Designing a minibinder against a Bacteroidota globin

The binder covers a helical surface of a globin domain-containing protein from Bacteroidota, where methionine, valine, leucine and tyrosine side chains lie among charged ones.

Target: MTHHQINLIRSSWAKVNEMDVVAVGNLFYNKIFEMAPAARQMFKGSIAEQSRKVFSMLNYVISKLDKLEDIISEVEKLAKRHAGYGVKEEHYTVVGNALLWTLEKGLGEYWNEELKQAWTDCYSTLATAMINAAQPTANAA

Starting binder, 80 residues: MVKAEKKLLKAFREIYRLFKEGKISPEEAMERILKTGAEFYEEFKKRNPNKKEQERFKKTVYFKMAQFMYAIMRSVLLGQ

All structures and effects on binding described here are computed predictions, not laboratory measurements. Each mutant is made from and compared with the template, the best design so far. Substitutions always refer to the binder.

1. What does F63N/R74P do in helix 3? Result: The mutant ranks worse, and the binder shifts. Phe63 rests against target Val75, Leu78 and Ala133, whereas asparagine only grazes the surface. Proline loses Arg74's salt bridge to target Glu89 and may distort the helix. Either substitution could be responsible.

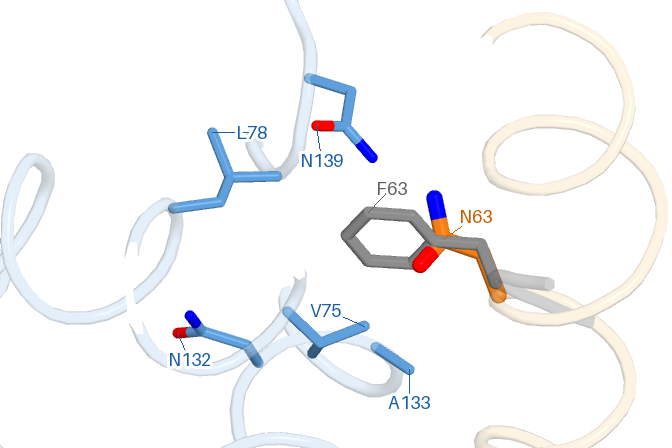
F63N near target Val75, Leu78 and Ala133, with the old side chain gray, the new one orange and target residues blue. Throughout, dashed lines are the polar contacts of just the one model drawn; the text follows the consensus of the predictions, so the two can differ.

2. How does Y70R, in helix 3, fare? Result: It ranks about the same. Arginine keeps tyrosine's contacts with target Met130 and Ala134, adding a salt bridge to Glu89 and a hydrogen bond to the Met130 backbone. These polar links bring no net predicted gain.

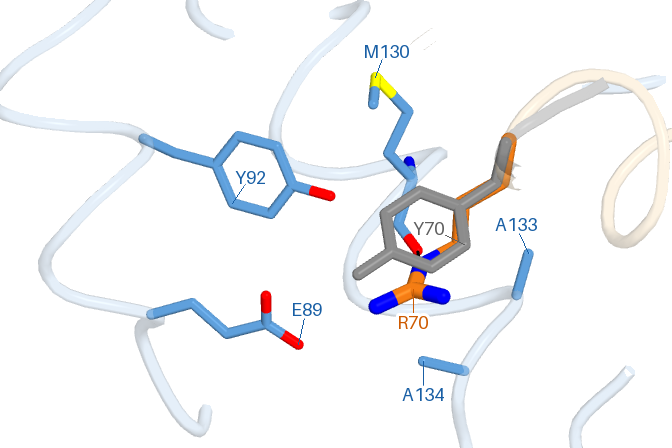
Y70R with target Glu89, Met130, Ala133 and Ala134.

3. What about V76R, near the end of helix 3? Result: The ranking hardly moves. Like valine, arginine hydrogen-bonds through the backbone to target Gln50 and lies against Lys53, Val54 and Met57. Its long hydrocarbon stem probably stands in for valine.

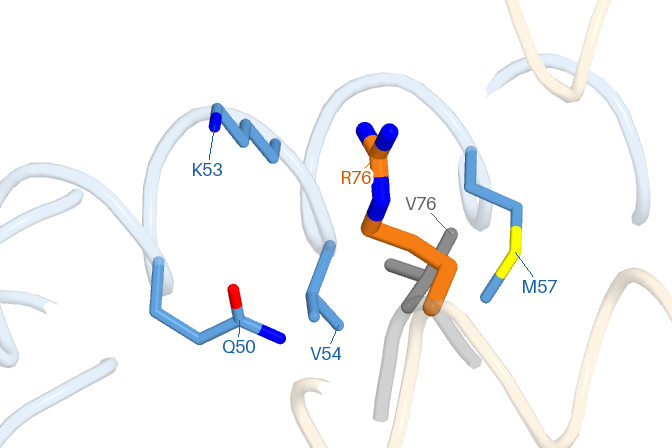
V76R with target Gln50, Lys53, Val54 and Met57.

4. Does Q80G, at the binder's tip, matter? Result: The mutant ranks level with the template. Gln80 only brushes target Met42, and glycine has no lasting contact, so little seems at stake.

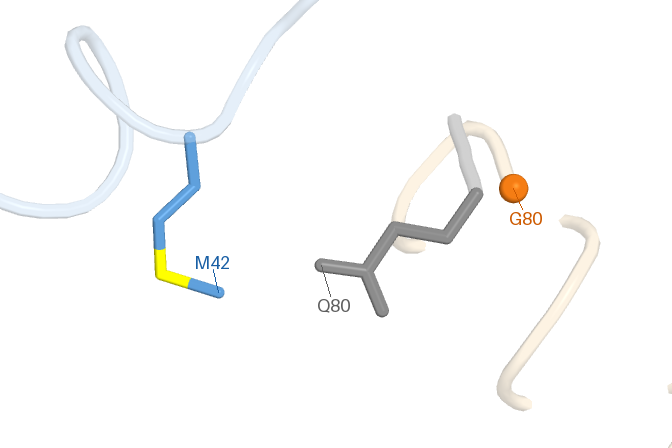
Q80G beside target Met42.

5. What follows from F63L/Y70L in helix 3? Result: The pair ranks better and becomes the template. Leu63 retains only a light touch on target Val75, while Leu70 trades Ala134 for Ala129 and Ala133 and keeps Met130. The binder shifts, bringing its Pro26 against target Lys53, Ser56 and Met57. Smaller nonpolar side chains may let it settle more snugly, though neither substitution can be credited alone.

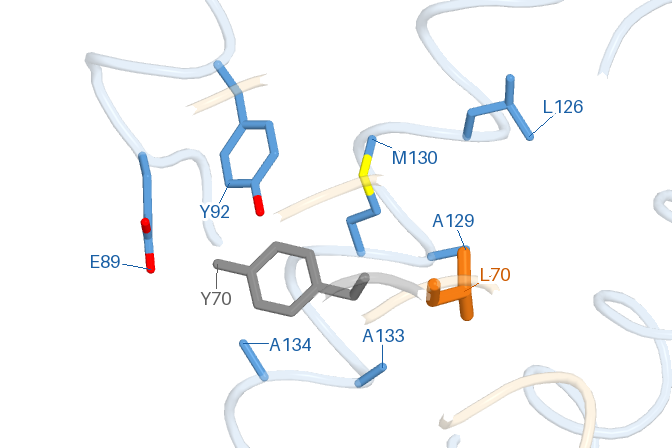
Y70L with target Ala129, Met130, Ala133 and Ala134.

6. What is the effect of M69Q in helix 3? Result: It ranks much the same. Methionine's packing against target Tyr60 gives way to a hydrogen bond, while binder Glu31 loses its own bond to that tyrosine. The exchange appears even.

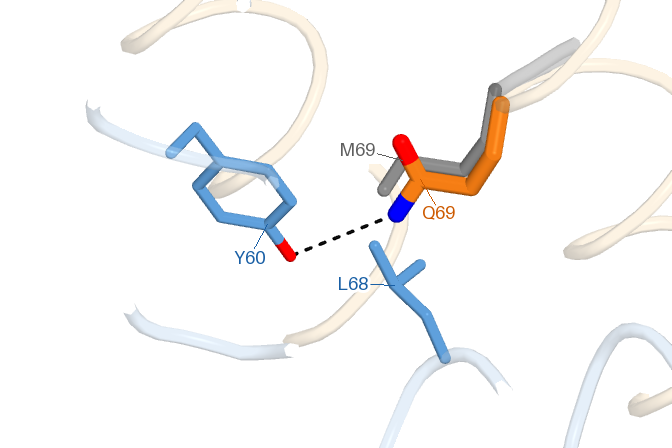
M69Q with target Tyr60 and Leu68.

7. How does L34I/M73L, spanning helices 2 and 3, compare? Result: It ranks far worse. Ile34 keeps target Tyr60 but loses Lys64. Met73 reaches target Met57, Val61, Leu126 and Met130, whereas leucine misses Val61 and Leu126. A shorter, branched side chain may underfill this nonpolar pocket, although L34I could share the blame.

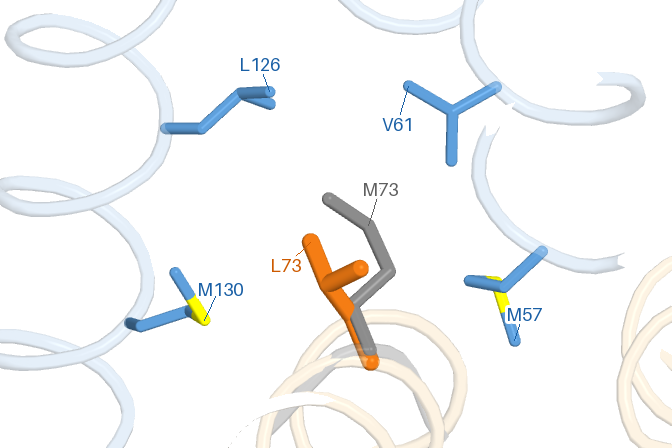
M73L with target Met57, Val61, Leu126 and Met130.

8. What happens with M30I/M73P, in the same two helices? Result: This mutant ranks far worse, and no reliable binding arrangement is predicted. In the template, Met30 covers target Met57, Tyr60 and Val61, next to Met73's pocket. Isoleucine has less reach and proline disrupts helices, so both are plausible causes.

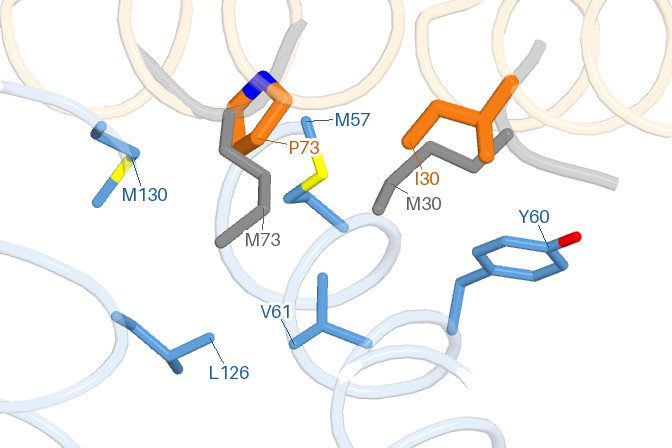
M73P and M30I with target Met57, Tyr60, Val61, Leu126 and Met130.

9. Where does V76N leave the design? Result: It ranks worse. Asparagine keeps the bond to target Gln50 and adds one to the Lys53 backbone, but loses Val54. Binder Pro26 also slips off target Lys53 and Ser56. Since arginine was tolerated earlier, the site probably needs enough hydrocarbon to reach Val54.

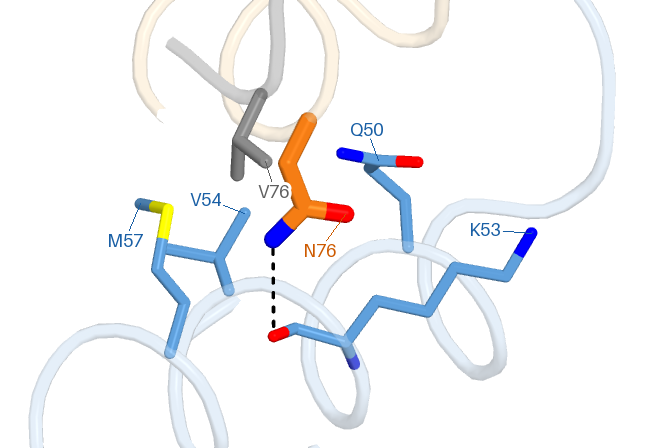
V76N with target Gln50, Lys53, Val54 and Met57.

10. What comes of S25N/L77F, in a loop and helix 3? Result: The ranking is essentially unchanged. Either residue at 25 merely skims target Ser56. Phenylalanine keeps Leu77's contacts with target Val95 and Met130 and adds Met57 and Leu58, suggesting room for a larger nonpolar group.

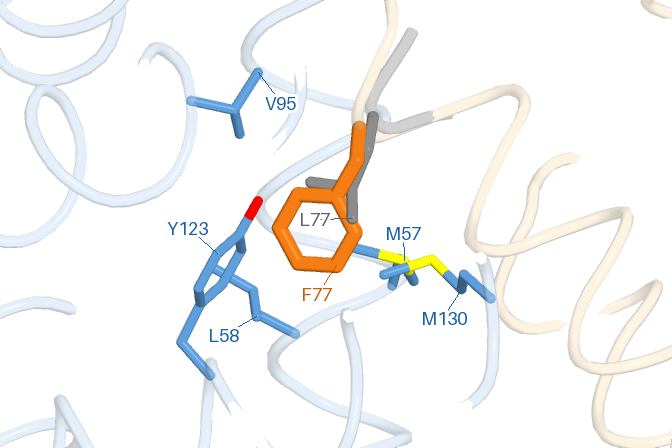
L77F with target Met57, Leu58, Val95 and Met130.

11. How does L63Y/R74L perform in helix 3? Result: It ranks worse. Tyr63 gains packing against target Val75 and Leu78, but Leu74 loses arginine's contact and backbone hydrogen bond with target Met130. The binder shifts and its Pro26 disengages. The bulkier ring, the missing arginine or both may be the cause.

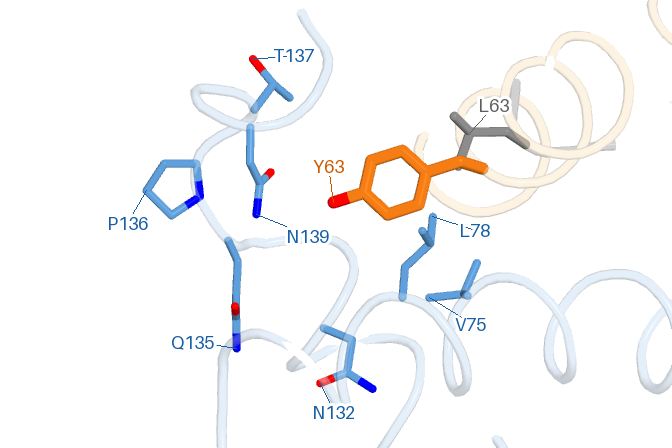
L63Y with target Val75 and Leu78.

12. What does M73Q do by itself? Result: The mutant ranks worse. Glutamine still meets target Met57 and Val61 but loses Leu126 and Met130. It is close to methionine in length, so its polar amide is the likely mismatch with this pocket.

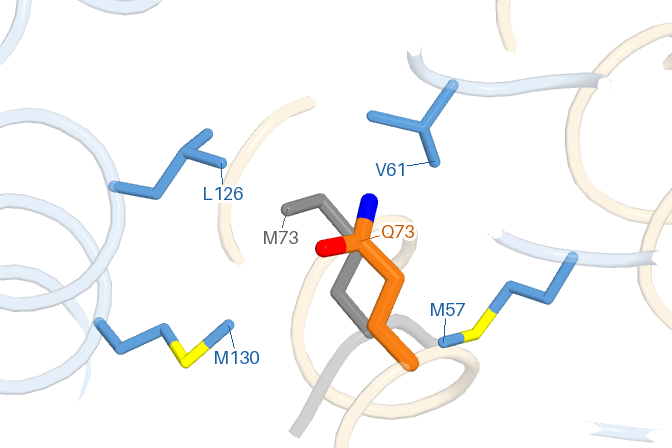
M73Q with target Met57, Val61, Leu126 and Met130.

13. And L77R? Result: It ranks far worse, and the prediction cannot place the binder with confidence. Leu77 sits against target Val95 and Met130, nonpolar surroundings that probably cannot accommodate a charge.

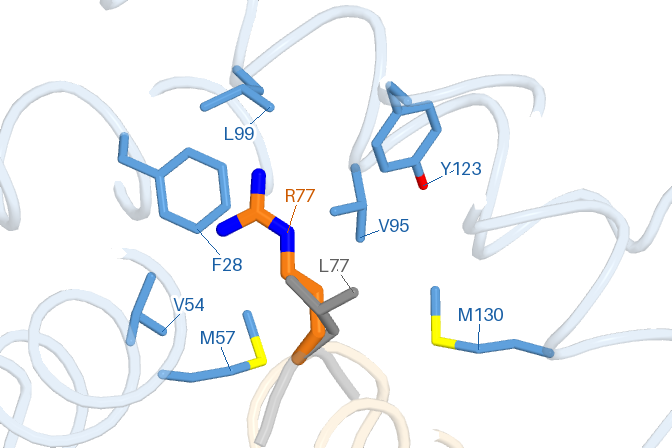
L77R laid onto the template's pose, with target Met57, Val95 and Met130.

14. How does L77I compare? Result: This substitution ranks worse. Isoleucine keeps target Val95 but swaps Met130 for Met57, and binder Pro26 loses its contacts. Shape seems to count as well as hydrophobicity, since isoleucine branches nearer the backbone than leucine or phenylalanine.

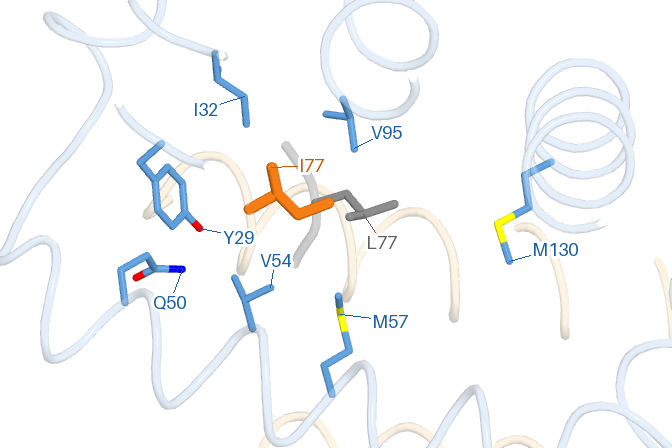
L77I with target Met57, Val95 and Met130.

15. What does E27H do in helix 2? Result: It ranks better and is carried forward. Histidine, like glutamate, lies against target Ser56 and Tyr60, with a backbone hydrogen bond to Ser56. Elsewhere, binder Leu63 gains target Glu74 and binder Leu70 gains target Ile72. A ring may suit Tyr60 better than a carboxylate, but the unchanged local contacts do not explain the gain.

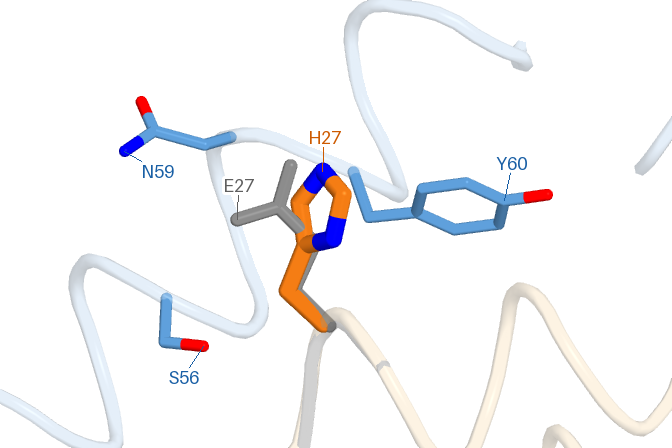
E27H with target Ser56, Asn59 and Tyr60.

16. What is the outcome of P26L/L77Q, in helices 2 and 3? Result: The pair ranks far worse, with no dependable pose. In the template, Pro26 meets target Lys53, Ser56 and Met57, and Leu77 meets Met57 and Met130. A polar group at 77 would fit the pattern seen with arginine, but losing the proline may also matter.

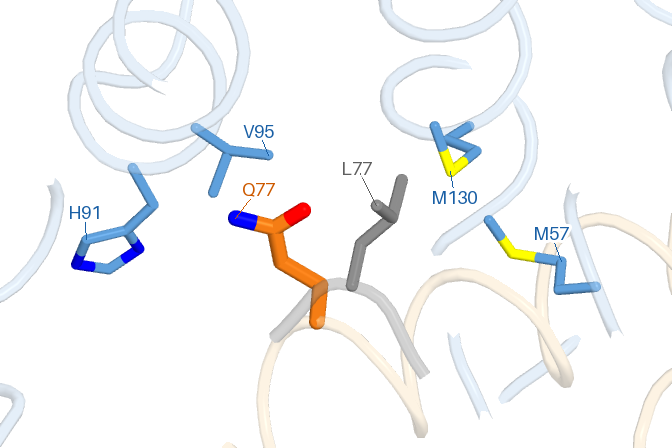
L77Q laid onto the template's pose, with target Met57, Val95 and Met130.

17. How about H27L/A71N, also in helices 2 and 3? Result: It ranks worse. Leu27 keeps target Tyr60 but loses both the packing and the hydrogen bond with Ser56. Neither residue at 71 makes a steady contact, so position 27 is the likelier cause, though it is not tested alone.

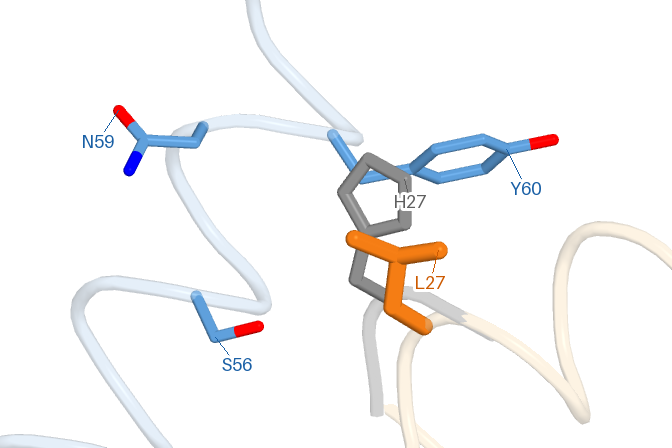
H27L with target Ser56, Asn59 and Tyr60.

18. What does Y62D do in helix 3? Result: The mutant ranks better and becomes the template. Tyrosine lies against target Asp70 and Ile71, while aspartate touches only Ile71. No new interaction accounts for the improvement, so its cause is uncertain.

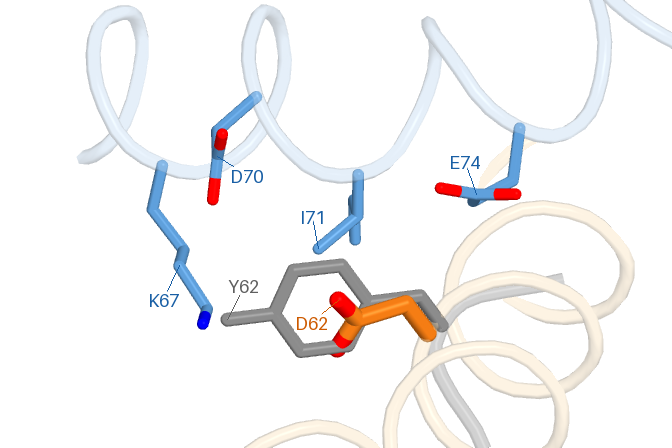
Y62D with target Lys67, Asp70, Ile71 and Glu74.

The best design carries E27H/Y62D/F63L/Y70L. It ranks far better than the starting binder, and its interface is predicted with confidence.

Final binder: MVKAEKKLLKAFREIYRLFKEGKISPHEAMERILKTGAEFYEEFKKRNPNKKEQERFKKTVDLKMAQFMLAIMRSVLLGQ

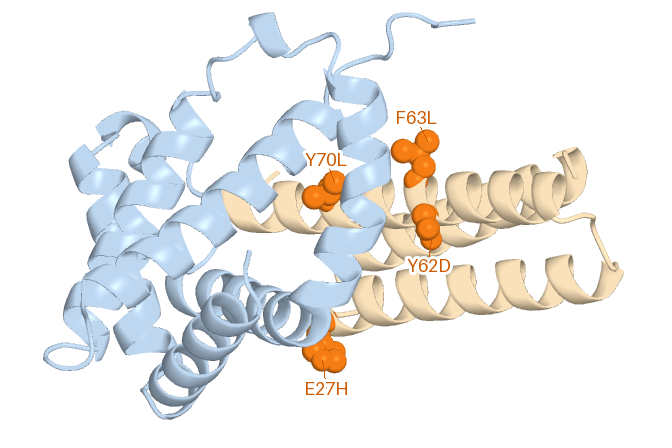
The final complex, with the target pale blue, the binder pale orange and side chains that differ from the start as orange spheres.

What does this target want from a binder? The predictions favor a nonpolar core from helix 3: Met73 reaching target Met57, Val61, Leu126 and Met130, leucine or phenylalanine at 77 against Met130, and valine or a long hydrocarbon stem at 76 against Val54. They also favor leucines at 63 and 70, tested as a pair, and aspartate over tyrosine at 62. Binder Arg74, bonded to the target's Met130 backbone, seems worth keeping, though it is only replaced alongside other substitutions.

On helix 2, the favored design sets Pro26, His27, Met30 and Leu34 along the target stretch from Lys53 to Lys64, around Tyr60. Binder positions 69 and 80 appear tolerant.

The predictions argue against polar or charged groups at 73 and 77, isoleucine at 77, asparagine at 76 and, less directly, proline within helix 3. Added hydrogen bonds and salt bridges do not by themselves improve predicted binding here.